# Nanobody design against a PqqD family chaperone

The target was a PqqD family peptide modification chaperone from Actinomycetota, or possibly one domain of it. Its binding site spanned strands, neighbouring loops and helices. The binder was a nanobody of 120 residues, numbered sequentially along the chain rather than by an antibody scheme. All structures and binding outcomes here were computed, not measured.

Target sequence: MKTADDRAVEWVDDEAVVLNPETGDLHYLNAQAAIVYALILEHGYEGGLAEARRMFGAEKGFEGQLAELLADMVERGLLVDG

Starting nanobody: QVQLQESGGGLVQAGGSLRLSCAASGSTSSINAMGWYRQAPGKEREFVAGIFRSGGTFYADSVKGRFTISRDNDTVYLQMNSLKPEDTAVYYCAADESRYIVSVDSFDYWGQGTQVTVSS

This is the structural model for those sequences.
Amino acid sequence: MKTADDRAVEWVDDEAVVLNPETGDLHYLNAQAAIVYALILEHGYEGGLAEARRMFGAEKGFEGQLAELLADMVERGLLVDG
Amino acid sequence: QVQLQESGGGLVQAGGSLRLSCAASGSTSSINAMGWYRQAPGKEREFVAGIFRSGGTFYADSVKGRFTISRDNDTVYLQMNSLKPEDTAVYYCAADESRYIVSVDSFDYWGQGTQVTVSS
């Protein structure tokens, strides 16, 4: 898994807006989504998940929430096979 | 099912202010984001502002600094200041079940719209 290429990202406070310029699709990411997306962009998929687990992994229900968020990113084309 | 009811539209002079409200009813526990769209005559419907249940807000560039979205339980508000004739449109409330990411043009539920007219 990796972040999809050729995306325009604007960071607004602790949130993000992601544009796919090829399709015109526009996605608004809340603070939780924006942090995870930023970590994956910076560290790669495995490294970003390791950082997210280090920062938030002690929170109740984190792994379930992370799985749901990652699936949402895949569905919206923010994460792709790679 | 979720029903959305807008109110607060009307006629206002340029430079004025207006506050829109949208009450959600029905299966509202499934709603994680609410927002506003608008459609001017002869134009495509465009996103205006949205708010996650968690409190995060996001705005179209054309309204940043002039419009403020807020939420009280299942009611969302749009405070519109410094209104311009270009803001004239039918304003639609929308709601979405997605918890983390909202995609423009894919909101699940829509209201019937309220007319906002800004005279010069």

In the starting model, the binder's CDR3 ran alongside target Leu26 to Asn30, forming backbone hydrogen bonds as paired strands do, with CDR2 beside it. Every replacement below was made in the binder.

## 1. Positions 52, 58 and 100

This candidate had leucine in place of both Phe52 and Phe58, and glutamine in place of Tyr100. The CDR2 phenylalanines had touched target Tyr28 to Asn30, while Tyr100 in CDR3 had lain against target Gln32, Glu68 and Leu69. The starting design was predicted to remain much the better binder. No reliable pose emerged, and no single replacement could be blamed.

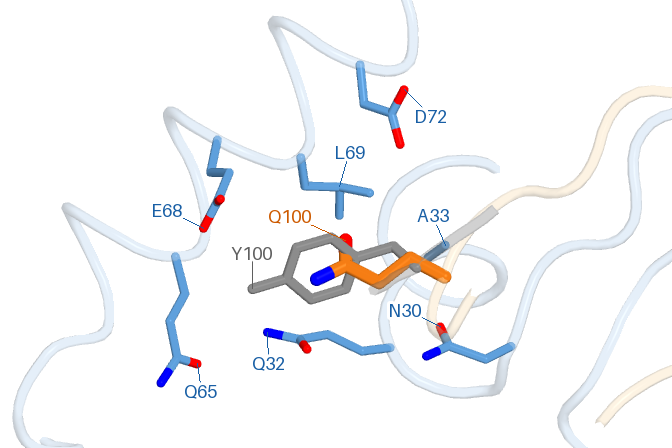
Glutamine in place of Tyr100 near target Asn30, Gln32 and Leu69, with the old side chain gray, the new one orange and target residues blue. Dashes in these pictures mark polar contacts in a single prediction; a bond that most other predictions lack is treated as absent in the text.

## 2. Positions 98, 102 and 104

CDR3 received methionine in place of Ser98, asparagine in place of Val102 and leucine in place of Val104. The serine had hydrogen-bonded to target Arg76, and the valines had paired with the backbone of target Tyr28 and Leu26. Following these replacements, the nanobody was expected to bind far less tightly. Its placement was uncertain, perhaps because losing two strand-favoring valines disturbed the pairing.

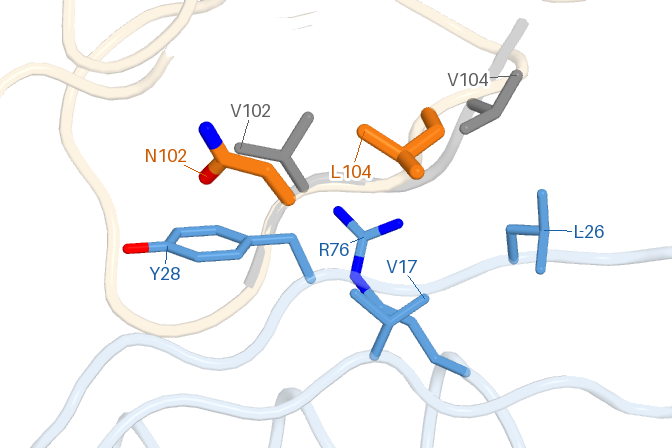
Asparagine in place of Val102 and leucine in place of Val104, near target Leu26 and Tyr28.

## 3. Position 52

Leucine in place of Phe52 was tested alone, removing a ring that had rested on target Leu29 and Asn30. When this was modeled, the complex was destabilized. The leucine touched target Tyr28 and Asn30, and binder Ser54 gained a hydrogen bond to target Glu15, but binder Phe47 and Val104 lost their packing on that tyrosine. The ring may have supported the surrounding fit.

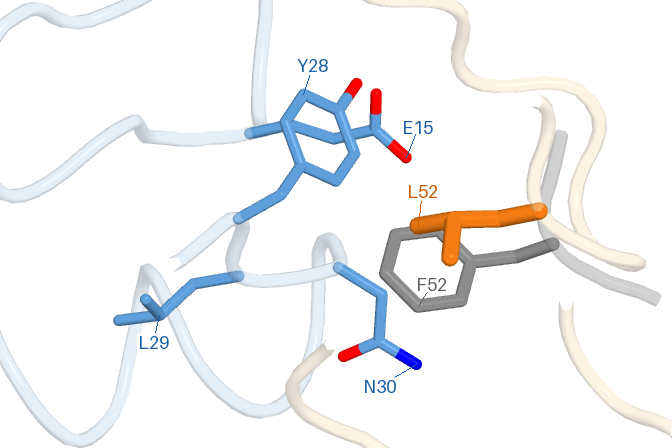
Leucine in place of Phe52, near target Tyr28, Leu29 and Asn30.

## 4. Positions 58, 98 and 101

This candidate had isoleucine in place of Phe58, alanine in place of Ser98 and phenylalanine in place of Ile101. The first two had contacted target Tyr28 and Arg76 respectively; Ile101 had nestled among target Leu29, Leu69, Asp72, Met73 and Arg76. With these introduced, predicted binding was greatly weakened, and no dependable pose was found. A ring may have crowded the pocket, though that replacement was not isolated.

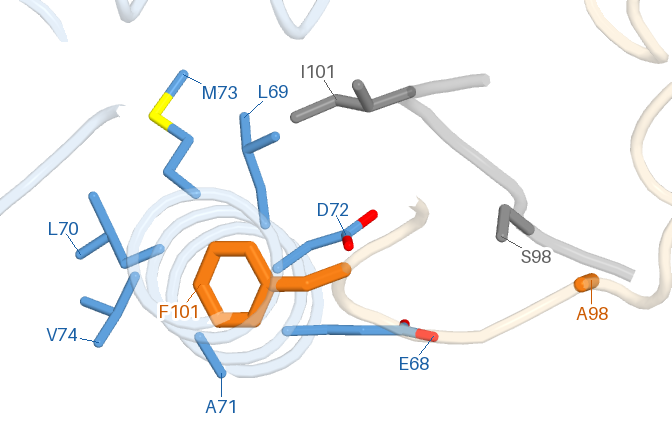
Phenylalanine in place of Ile101 and alanine in place of Ser98, near target Leu69, Asp72 and Met73.

## 5. Position 102

Tyrosine in place of Val102 altered a residue that had bonded to target Tyr28 through its backbone. The prediction was looser binding, without a trustworthy pose. A bulky ring possibly suited the paired strand less well than compact, branched valine.

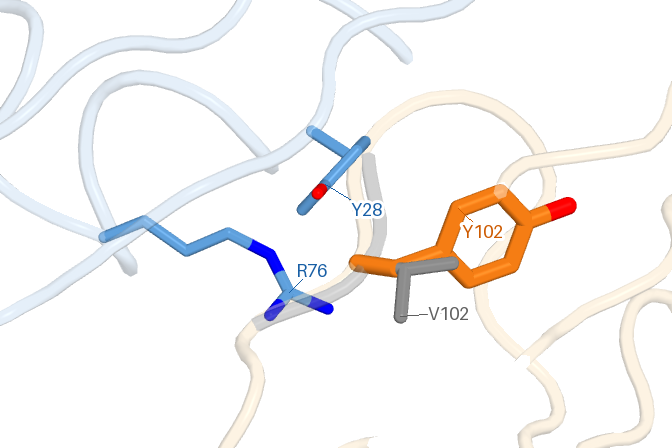
Tyrosine in place of Val102, near target Tyr28 and Arg76.

## 6. Positions 98, 102 and 106

CDR3 received aspartate in place of Ser98, threonine in place of Val102 and arginine in place of Ser106. Ser98 had bonded to target Arg76, Ser106 had grazed it, and Val102 had paired with target Tyr28. Together, the replacements impaired predicted binding. Threonine kept the backbone bond. Asp98 formed a salt bridge with target Arg76 but approached target Asp72 and Glu75, while Arg106 bridged to that glutamate but approached target Arg76. On this patch of mixed charge, repulsion may have outweighed attraction.

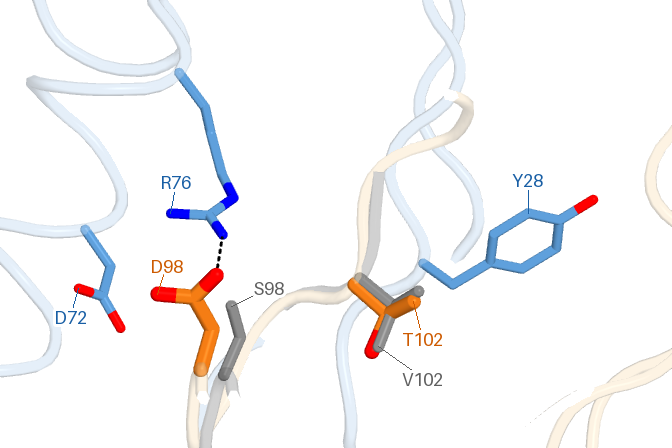
Aspartate in place of Ser98 and threonine in place of Val102, near target Tyr28, Asp72 and Arg76.

## 7. Position 99

Asparagine in place of Arg99 changed a CDR3 residue that had formed a salt bridge with target Glu68 and a backbone bond to target Asn30. The candidate roughly matched the starting design in predicted binding and was not kept. Asparagine retained the backbone bond and hydrogen-bonded to the glutamate, suggesting that the charge was dispensable.

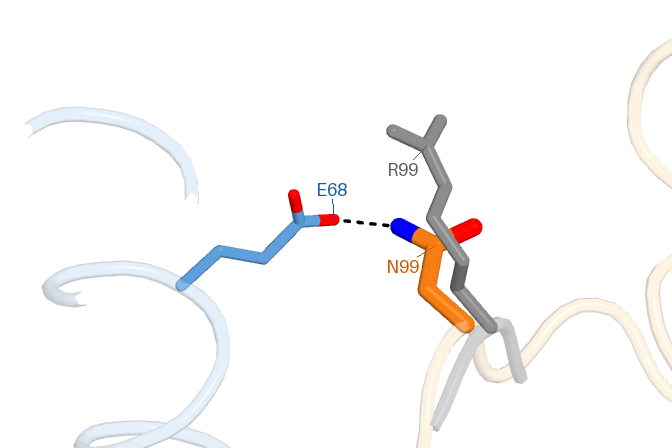
Asparagine in place of Arg99, near target Glu68.

## 8. Positions 54, 56 and 105

This candidate had arginine in place of Ser54, phenylalanine in place of Gly56 and serine in place of Asp105. The two CDR2 residues had only brushed target Asn30 and Glu15, and Asp105 in CDR3 had made no lasting contact. Following these replacements, the nanobody was expected to bind more tightly, and it became the best design so far.

Arg54 formed salt bridges with target Asp14 and Glu15, Phe56 packed on target Val12, and Ser105 hydrogen-bonded to target Asp25, although binder Phe47 and Phe52 lost packing contacts. Adding positive charge and removing negative charge plausibly suited these acidic surfaces, but the three contributions were not separated.

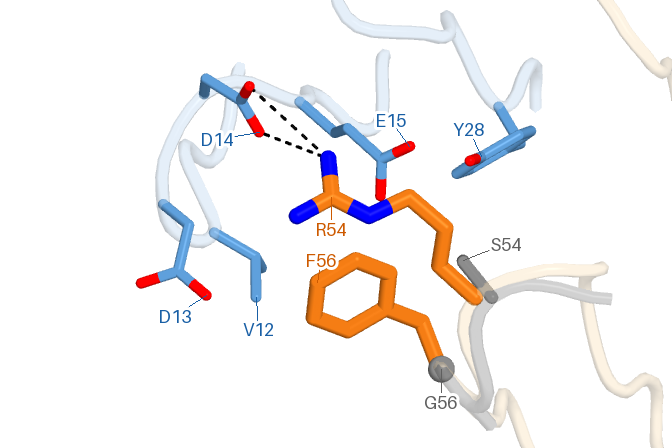
Arginine in place of Ser54 and phenylalanine in place of Gly56, near target Val12, Asp14 and Glu15.

## 9. Position 100

Tryptophan in place of Tyr100 enlarged a residue that had paired with the backbone of target Asn30 and touched target Gln32, Glu68 and Leu69. The modeled complex was destabilized relative to candidate 8. Tryptophan kept those contacts, reached target Gln65 and hydrogen-bonded to target Gln32, so the contacts did not explain the decline.

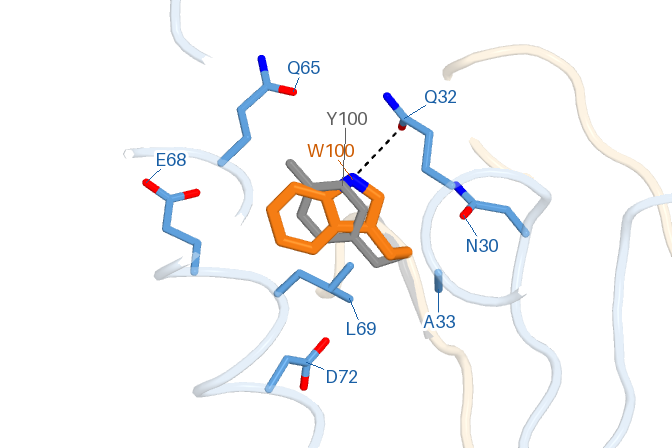
Tryptophan in place of Tyr100, near target Gln32, Gln65 and Glu68.

## 10. Position 101

Arginine in place of Ile101 put a charge where isoleucine had packed among target Leu29, Leu69 and Met73. Predicted binding was severely weakened, and the nanobody could not be placed with confidence. Burying a charge in a largely hydrophobic pocket beside target Arg76 was probably costly.

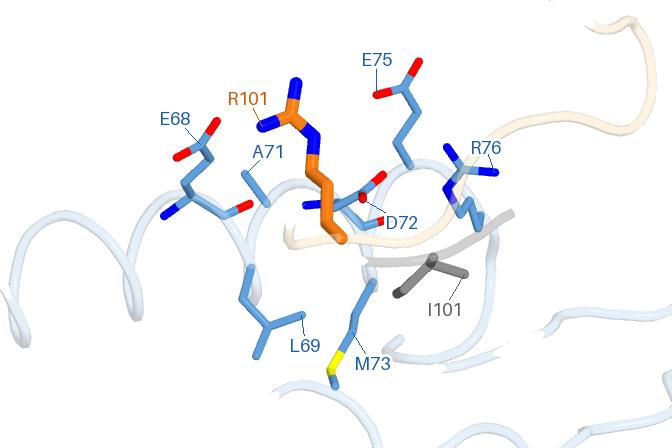
Arginine in place of Ile101, near target Leu69, Met73 and Arg76.

## 11. Positions 56, 103 and 105

This candidate had methionine in place of Phe56, valine in place of Ser103 and proline in place of Ser105. Phe56 had touched target Val12, Ser103 had bonded to target His27 and Arg76, and Ser105 to target Asp25. The models indicated much looser binding and no settled pose. Losing both hydroxyls, and a backbone NH to proline, may have contributed.

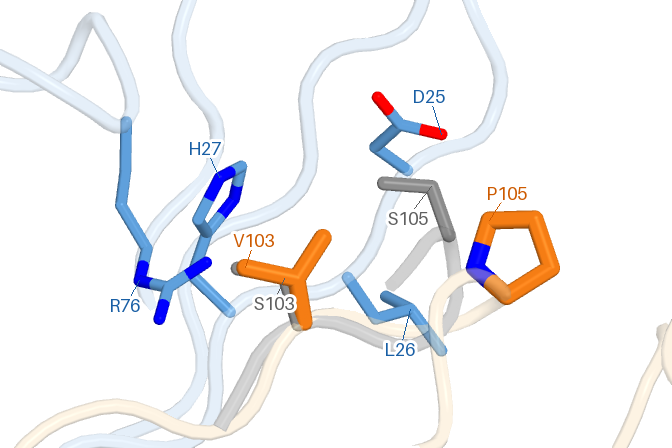
Valine in place of Ser103 and proline in place of Ser105, near target Asp25, His27 and Arg76.

## 12. Position 100

Aspartate in place of Tyr100 removed the ring lying against target Gln32, Glu68 and Leu69. This sharply impaired predicted binding and left no convincing pose. A negative charge was probably unwelcome so near target Glu68 and Asp72.

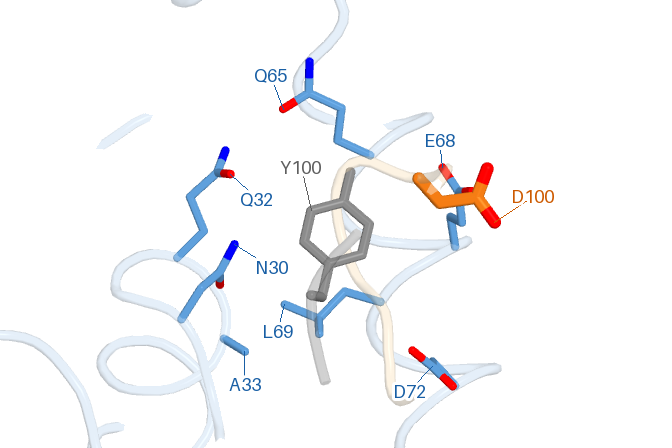
Aspartate in place of Tyr100, near target Asn30, Glu68 and Asp72.

## 13. Position 100

Asparagine in place of Tyr100 exchanged the same ring, and its packing on target Gln32, Glu68 and Leu69, for a small amide. Candidate 8 was outperformed in the predictions, making this the best design so far.

Asn100 kept the backbone pairing with target Asn30, added another hydrogen bond to it and still touched target Leu69. Binder Arg53 gained a salt bridge with target Glu15 and a backbone bond to target Tyr28, while binder Arg99 lost its salt bridge. Since similarly sized aspartate had fared poorly, the neutral amide, able to donate hydrogen bonds, probably mattered beyond size alone.

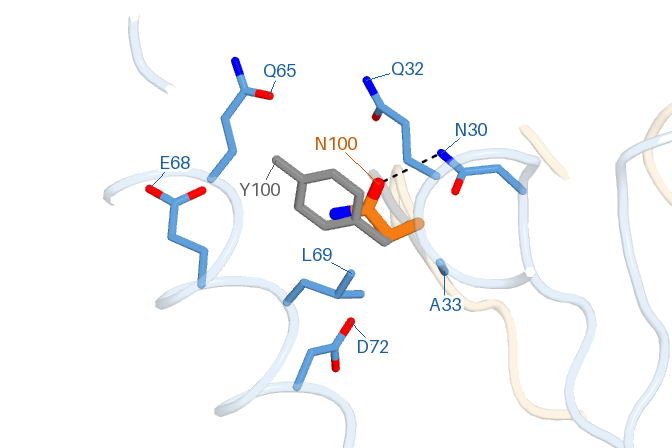
Asparagine in place of Tyr100, near target Asn30, Gln32 and Leu69.

## 14. Position 58

Tyrosine in place of Phe58 added a hydroxyl to a CDR2 ring that by then rested on target Leu26. The nanobody was expected to bind more tightly than candidate 13, and it became the best design so far. Tyr58 made the same contact, leaving the gain unexplained.

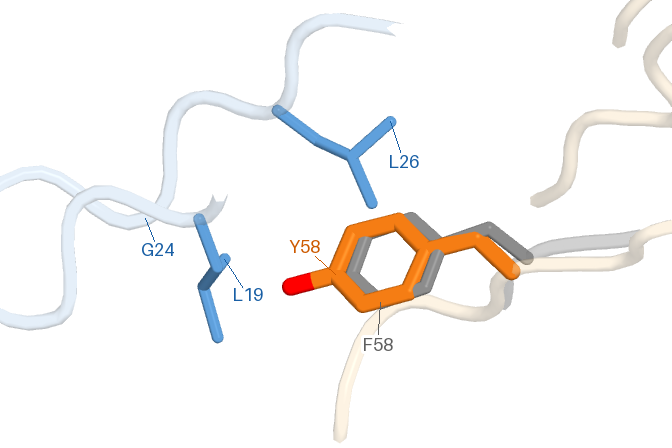
Tyrosine in place of Phe58, near target Leu19, Gly24 and Leu26.

## 15. Positions 54, 101 and 102

This candidate had serine in place of Arg54, glycine in place of Ile101 and threonine in place of Val102. Arg54 had bridged to target Asp13, Asp14 and Glu15, Ile101 had filled the hydrophobic pocket, and Val102 had paired with target Tyr28. The modeled complex was strongly destabilized and adopted a different pose. All three positions lost their grip, probably because the salt bridges and pocket packing were removed together.

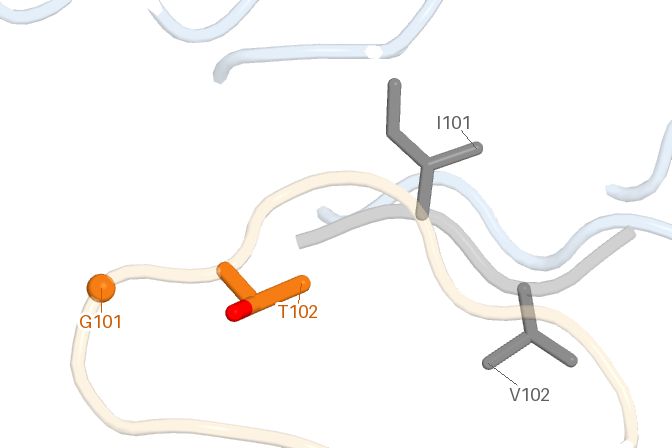
Glycine in place of Ile101 and threonine in place of Val102.

## 16. Positions 99, 102 and 103

CDR3 received threonine in place of Arg99, leucine in place of Val102 and tyrosine in place of Ser103. The first two had made backbone bonds to target Asn30 and Tyr28, and the serine had bonded to target His27 and Arg76. Predicted binding was greatly weakened, with no reliable pose. Tyrosine may have been too large for the serine's niche, but it was not tested alone.

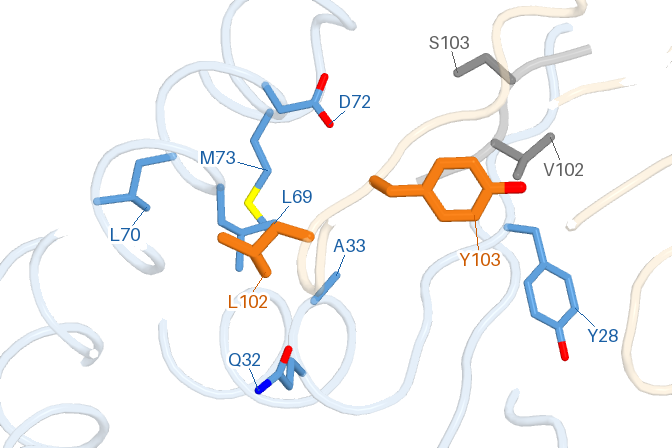
Leucine in place of Val102 and tyrosine in place of Ser103, near target Tyr28, Leu69 and Met73.

## 17. Positions 58, 100 and 104

This candidate had phenylalanine in place of Tyr58, aspartate in place of Asn100 and leucine in place of Val104. Tyr58 and Val104 had packed on target Leu26, and Asn100 had bonded to target Asn30. The prediction was far looser binding, with an uncertain pose. Aspartate was a likely contributor given candidate 12, and the reversal at position 58 probably added to the loss.

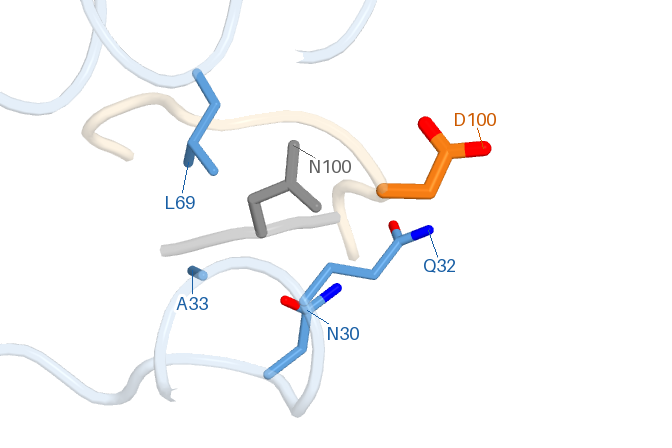
Aspartate in place of Asn100, near target Asn30, Gln32 and Leu69.

## The resulting design

Candidate 14 was the best overall, carrying Arg54, Phe56, Tyr58, Asn100 and Ser105. It was predicted to bind far better than the starting nanobody, with a confidently modeled interface.

Final sequence: QVQLQESGGGLVQAGGSLRLSCAASGSTSSINAMGWYRQAPGKEREFVAGIFRRGFTYYADSVKGRFTISRDNDTVYLQMNSLKPEDTAVYYCAADESRNIVSVSSFDYWGQGTQVTVSS

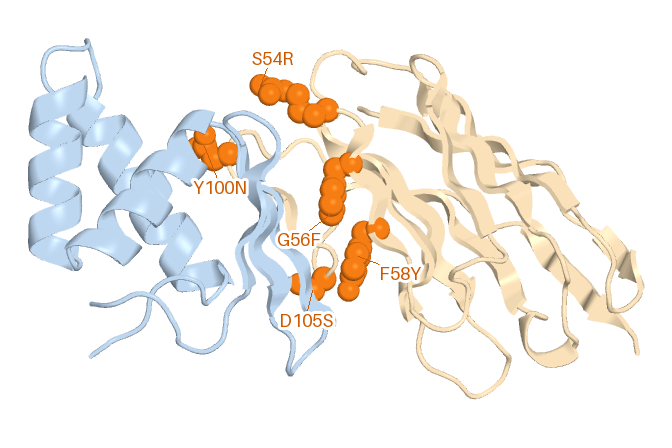
The whole final complex, with the target pale blue, the binder pale orange and side chains that differ from the start as orange spheres.

## What the predictions favored

The predictions favored a CDR3 paired with the target's strand through binder positions 100, 102 and 104, with Ile101 in the pocket formed by target Leu29, Leu69, Met73 and Leu78. Neutral asparagine did best at position 100. Valines at 102 and 104 and small hydroxyl side chains at 98, 103 and 105 completed the run, although most of these were varied only in combinations. Position 99 tolerated losing its charge.

In CDR2, the favored design presented Arg53 and Arg54 to the acidic stretch from target Asp13 to Glu15. Aromatic rings at binder positions 52, 56 and 58 covered target Val17, Leu26 and Tyr28, with tyrosine preferred at 58.

The predictions argued against arginine at binder position 101, aspartate or tryptophan at 100, tyrosine at 102 and leucine at 52. They also suggested caution over new charges near target Glu75 and Arg76, where each added salt bridge came with a like-charged neighbour.